# Fitting a nanobody to a PqqD family protein

The target is a PqqD family protein from Bacillota, and the binder is a nanobody of 115 residues. Every structure here is a prediction, and every effect on binding is computed from those models rather than measured.

Target sequence: MTINRKDNIVCRKIHGSYFLIDISDNYSGDKCSLYEVNQTGMFIWNNIDGNKTIFDLSQLLKDAIIDDIDIEILHNDVSEFVSTLIQKNFLEV

Starting nanobody: QVQLVESGGGLVQAGGSLRLSCAASGFTVSDYTIAWYRQAPGKEREWVAAILALTGSPKYADSVKGRFTISRDNAKNTVYLQMNSLKPEDTAVYYCYVKIGEKYWGQGTQVTVSA

Folding the sequences together gives this model.
């Protein structure tokens, strides 16, 4: 039920944009997986610590952005983002 | 400096339409959730619509769902609220809102819907 960041994924600011980058330490290969995130995506990423559920992350986002929005709506938004990170192999489940 | 400037309000007959604009400066609108609130005289400010930062999904209060559409134009750094099928109870000052650590509000734009 909890999720965690993989150790080889770093966040970098490049030309005013934020990216999550797979920097597999054993290679200086030609391909580097990049995934652009915005400030909210970076906020969620930074709060994934192995001890939080998607609901926990959604509550943090609700507190940080809009108090009045239905938590179920934010939960769906965070779930979609986390699913994308899992697909990109940036998270351990 | 974070600023939000609303425009597009006015007087319109019931059943009519208006489009509100929220021009943002000091931040990029696609980085944050942007919301519209409204406040009628003697009432508390209430949430109307939001465009969510993570997915860009629009969300609406039940009272406006199906009639209002929130959108954004990232090139113009502007958020819009298209208001259709307006009712007298939609009469209010409409505010644009963002939270970036601190809460930021625009000055508001008056919408008046006559019977």
């Amino acid at each position: 039920m909890t999720i965690n960041r993989k150790d080889n994924i770093v966040c970098r600011k490049i030309h005013g944009s934020y990216f999550l980058i797979d920097i597999s330490d054993n290679y200086s290969g030609d391909k580097c997986s990049l995934y652009e995130v915005n400030q909210t995506g970076m906020f969620i990423w930074n709060n994934i610590d192995g001890n939080k559920t998607i609901f926990d992350l959604s509550q943090l986002l609700k507190d940080a952005i809009i108090d009045d929005i239905d938590i179920e709506i934010l939960h769906n938004d965070v779930s979609e983002f986390v699913s994308t990170l899992i697909q990109k192999n940036f998270l351990e489940v | 400096q974070v600023q939000l400037v609303e425009s597009g309000g006015g007087l319109v007959q019931a059943g009519g339409s208006l489009r509100l604009s929220c021009a943002a400066s000091g931040f990029t609108v696609s980085d944050y959730t942007i919301a519209w609130y409204r406040q009628a005289p003697g009432k508390e400010r209430e949430w109307v619509a939001a465009i969510l930062a993570l997915t860009g999904s629009p969300k609406y209060a039940d009272s406006v769902k199906g009639r209002f559409t929130i959108s954004r134009d990232n090139a113009k750094n502007t958020v819009y609220l298209q208001m259709n099928s307006l009712k007298p109870e939609d009469t209010a000052v409409y505010y644009c809102y963002v939270k970036i650590g601190e809460k930021y509000w625009g000055q508001g734009t008056q919408v008046t819907v006559s019977a």

The site on the target combines hydrophobic helix residues, including Ile44, Leu74 and Phe81, with a polar stretch from Asn38 to Thr40, the acidic pair Asp77 and Glu80, and a loop from Ile66 to Ile69. Numbering runs sequentially along each chain, without an antibody scheme. Each variant is made from the best design so far, which we call the parent.

## CDR2 and CDR1 against the helices

Does L52Y, in CDR2, give the target a stronger partner than the starting design? No, a weaker one is predicted. The binder's Leu52 rests against target Asp77, and with tyrosine there the model finds no reliable binding arrangement. The aromatic ring may be too bulky for the space.

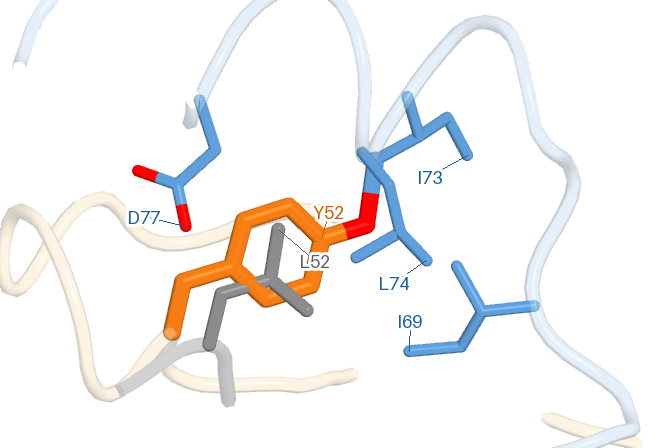
L52Y near target Ile73, Leu74 and Asp77, with the old side chain in gray, the new one in orange and target residues in blue. Only one of the repeated predictions is pictured each time, with dashes for its possible hydrogen bonds; only those that persist from model to model count as bonds in the text.

Is L52I a gain-of-affinity substitution? Yes, predicted affinity improves greatly. Isoleucine keeps the contact with target Asp77 and also reaches Leu74, so branching closer to the backbone seems to suit this helix face. Elsewhere, binder Lys59 gains a salt bridge to target Asp77 and binder Tyr97 a hydrogen bond to the backbone of target Ile65, although some packing against target Gln39 and Asp77 is lost. L52I is carried forward.

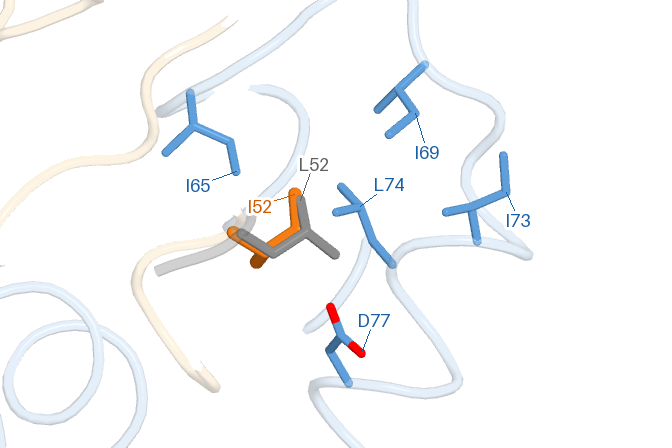
L52I beside target Ile73, Leu74 and Asp77.

Would we expect A53L, next along CDR2, to bind less well than this new parent? Yes, much weaker binding is expected. The binder's Ala53 hydrogen-bonds through its backbone to target Asn38. Leucine keeps that bond and adds packing against the same residue, so the contacts do not explain the loss.

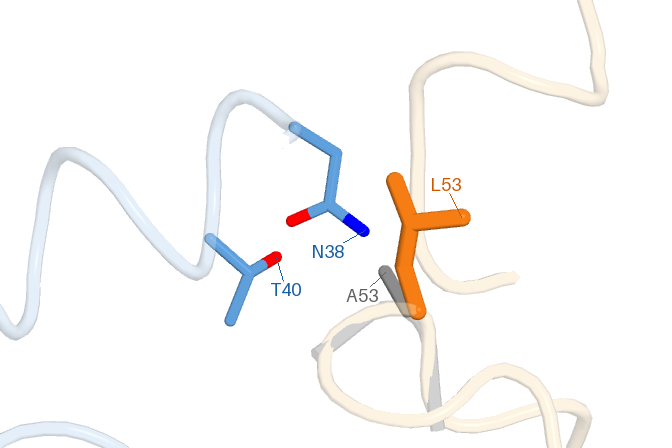
A53L beside target Asn38 and Thr40.

Does Y32R + L54I, spanning CDR1 and CDR2, make a stronger partner? No, the prediction is a weaker one. The binder's Tyr32 hydrogen-bonds to target Gln39, which arginine only grazes. Binder Leu54 nestles among target Thr40, Ile44, Val78 and Phe81, whereas isoleucine gives up Val78 and meets Gly41 and Asp77. Trading a hydrophobic neighbour for a charged one may be costly, but this variant alone cannot separate the substitutions.

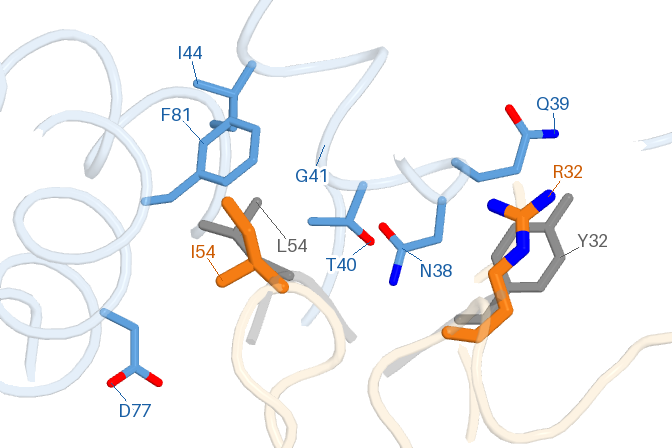
Y32R + L54I with target Gln39, Thr40, Ile44, Asp77 and Phe81.

Does S57N, in CDR2, raise affinity? Yes, modelled affinity improves. The binder's Ser57 hardly reaches target Asp77, while asparagine hydrogen-bonds to both Asp77 and Glu80. Its longer side chain probably brings a donor within range of these carboxylates, which are good acceptors. S57N joins L52I in the parent.

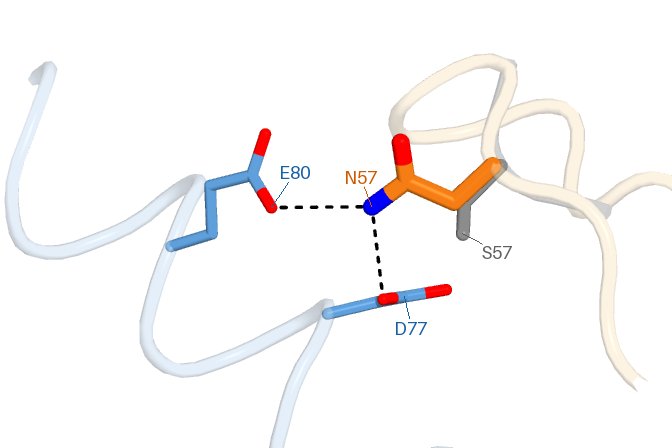
S57N with target Asp77 and Glu80.

Should we anticipate weaker binding from L54Y + T55M, both in CDR2? Yes, far weaker binding is predicted. In the parent, Leu54 occupies a largely hydrophobic pocket, and Thr55 hydrogen-bonds to target Asp77 while leaning on Asp77 and Glu80. The variant cannot be placed on the target with confidence. Tyrosine may overfill the pocket, and methionine lacks threonine's hydroxyl; either or both could be responsible.

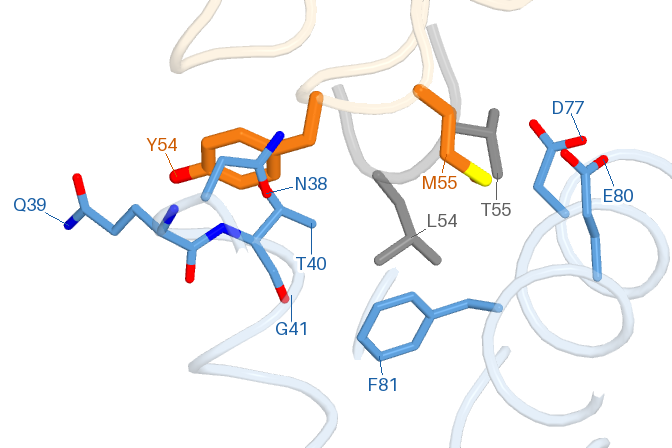
L54Y + T55M laid onto the parent's pose, near target Thr40, Asp77, Glu80 and Phe81.

Can you tell whether T55S offers the target a stronger partner? It offers a weaker one, according to the prediction. Serine preserves the hydrogen bond and packing with target Asp77 but loses Glu80. Binder Ile52 also slips off target Asp77 as binder Leu54 moves against it. Threonine's methyl group therefore seems to contribute to the fit alongside its hydroxyl.

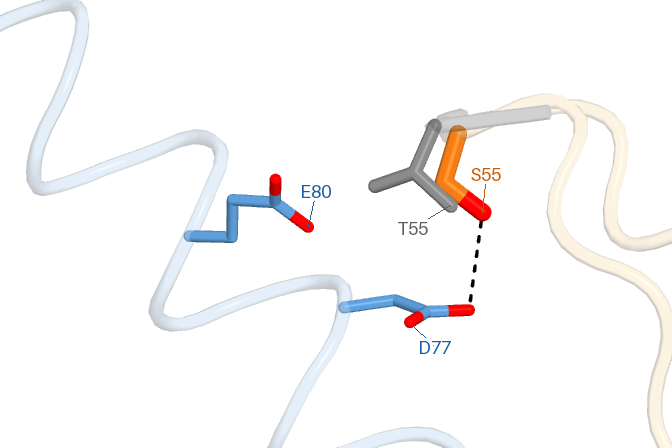
T55S beside target Asp77 and Glu80.

Is A53Y a substitution that gains affinity? No, it sharply reduces predicted affinity. The parent's Ala53 lies close enough to target Asn38 for a backbone hydrogen bond, and tyrosine yields no dependable model of the complex. A large ring plausibly obstructs that close approach.

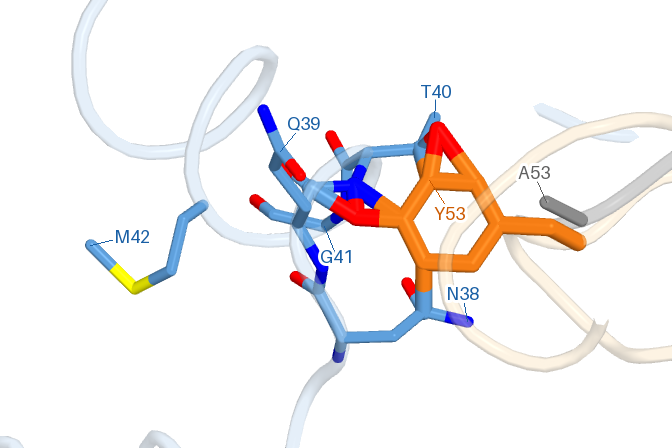
A53Y with the target stretch from Asn38 to Met42.

Would you expect L54K to bind less well than the parent? Yes, far weaker binding is expected. The binder's leucine touches target Ile44, Val78 and Phe81, but with lysine the model settles on no convincing complex. Burying a charge among those side chains would mean shedding water with no countercharge in return, a likely reason for the loss.

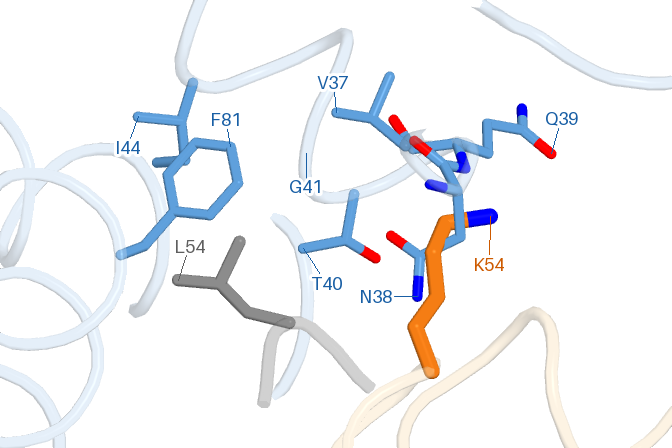
L54K laid onto the parent's pose, near target Thr40, Ile44 and Phe81.

Does A53I give the target a stronger partner? No, a much weaker one is computed. The backbone bond to target Asn38 survives, and isoleucine adds contact with target Thr40. However, hydrogen bonds disappear between binder Tyr32 and target Gln39, and between binder Asn57 and target Asp77. Extra bulk here may nudge nearby binder residues out of position.

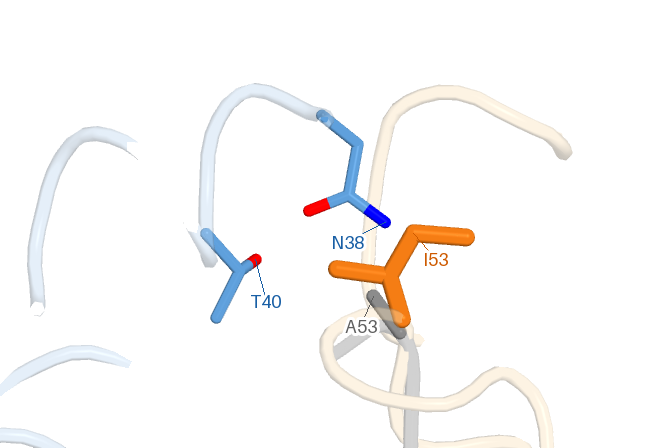
A53I beside target Asn38 and Thr40.

## The tyrosines of CDR1 and CDR3

Is Y32R on its own a gain in affinity? No, predicted affinity is about the same, and the parent stays. The binder's tyrosine both packs against and hydrogen-bonds to target Gln39, and here arginine maintains a hydrogen bond. This tolerance suggests that the earlier loss with Y32R + L54I comes from L54I or from the combination.

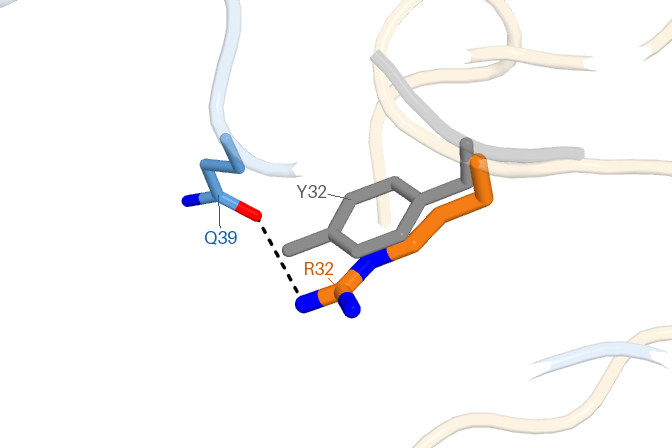
Y32R beside target Gln39.

Would we anticipate poorer binding from Y97F, in CDR3? No, comparable binding is anticipated. Removing the hydroxyl removes the hydrogen bond to the backbone of target Ile65, a residue that phenylalanine only brushes. That bond apparently adds little, perhaps because water can serve the backbone equally well. The parent keeps Tyr97.

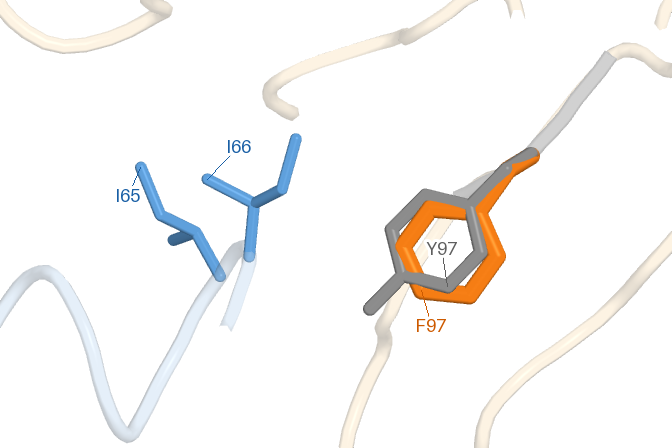
Y97F near target Ile65 and Ile66.

## Across the CDR2 face

Does A53S + K59R, both in CDR2, make a stronger partner? Yes, a stronger one is predicted. Serine keeps the backbone bond to target Asn38 and adds a hydrogen bond to Thr40, with little more bulk than alanine. Arginine, like lysine before it, lies against target Ile73 and forms a salt bridge with Asp77. Binder Leu54 now also reaches target Leu61. The serine's new bond is a tempting explanation, but neither substitution is tested alone. Both enter the parent.

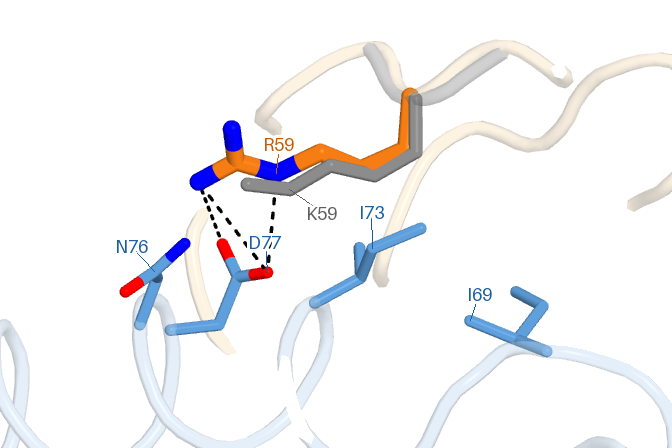
K59R with target Ile69, Ile73, Asn76 and Asp77.

Does Y32L + N57D improve affinity? No, modelled affinity falls steeply. In this parent Tyr32 only skims target Gln39, and leucine makes no lasting contact. Binder Asn57 hydrogen-bonds to target Asp77 and Glu80, whereas aspartate sets a negative charge beside both. Repulsion is the likelier cause, although a share for Y32L cannot be excluded.

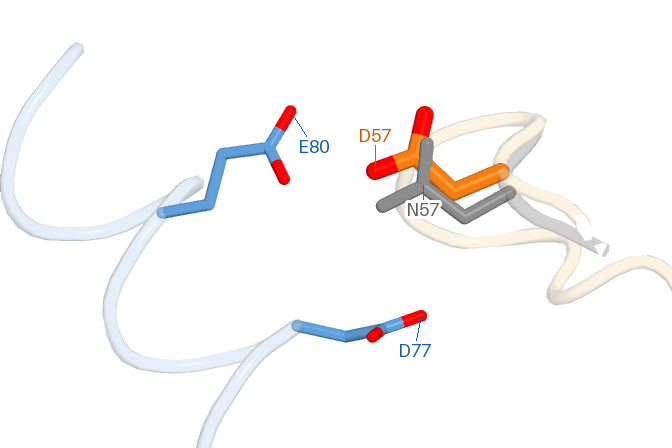
N57D with target Asp77 and Glu80.

Should L54A be expected to bind less well than the parent? Yes, much weaker binding is expected. The binder's leucine contacts target Thr40, Ile44, Leu61, Val78 and Phe81, and alanine retains only Thr40. Packing shifts elsewhere too: binder Ile52 loses target Leu74, and the framework's Tyr37 and Trp47 lose target Ile66. Despite some new CDR1 contacts, leaving the pocket unfilled appears to unsettle the wider interface.

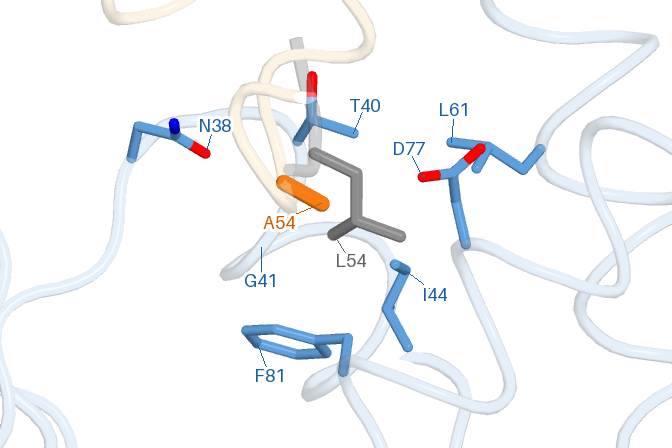
L54A among target Thr40, Ile44, Leu61 and Phe81.

Does A50D, at the start of CDR2, give the target a stronger partner? No, the prediction is a far weaker one. The binder's Ala50 makes only glancing contact with target Ile69, and with aspartate no trustworthy placement emerges. A carboxylate probably sits poorly beside that hydrophobic side chain, especially on an already acidic surface.

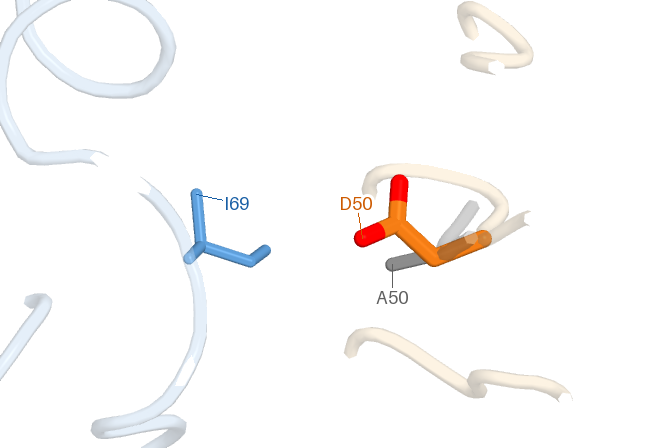
A50D near target Ile69.

## The whole interface

The best design overall carries L52I + A53S + S57N + K59R. It is predicted to bind far better than the starting nanobody, and its interface is modelled with confidence.

Final nanobody: QVQLVESGGGLVQAGGSLRLSCAASGFTVSDYTIAWYRQAPGKEREWVAAIISLTGNPRYADSVKGRFTISRDNAKNTVYLQMNSLKPEDTAVYYCYVKIGEKYWGQGTQVTVSA

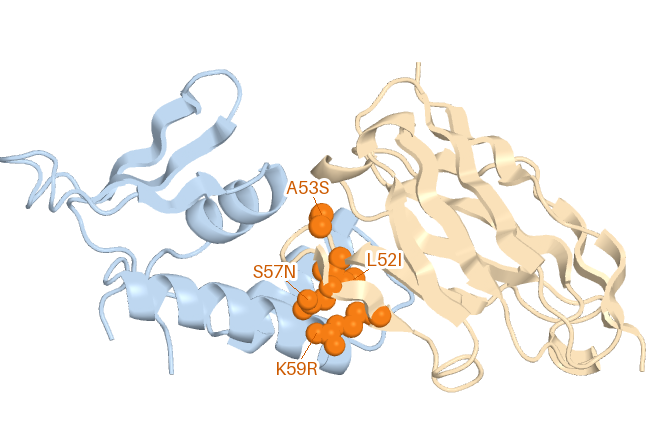
The final complex, with the target in pale blue, the binder in pale orange and the side chains that differ from the start as orange spheres.

What, then, does this target want from a binder? The predictions favor an interface centred on CDR2. At binder position 54 they favor leucine, which fills the pocket lined by target Ile44, Leu61, Val78 and Phe81. Position 52 does best with isoleucine against target Leu74, and position 53 with a small residue, alanine or serine, beside target Asn38 and Thr40.

Facing target Asp77 and Glu80, they favor hydrogen-bond donors and positive charge, supplied by the binder's Thr55, Asn57 and Arg59. Around this core, binder Thr33, Tyr37, Trp47, Lys99 and Lys103 engage the target from Asp63 to Ile69, though no variant tests them. The binder tolerates arginine at 32 and phenylalanine at 97 without evident gain.

The predictions argue against tyrosine at binder position 52, bulky side chains at 53, shrinking or charging the residue at 54, and trimming the threonine at 55. They also disfavor aspartate at 50 and, on the evidence of a paired substitution, at 57.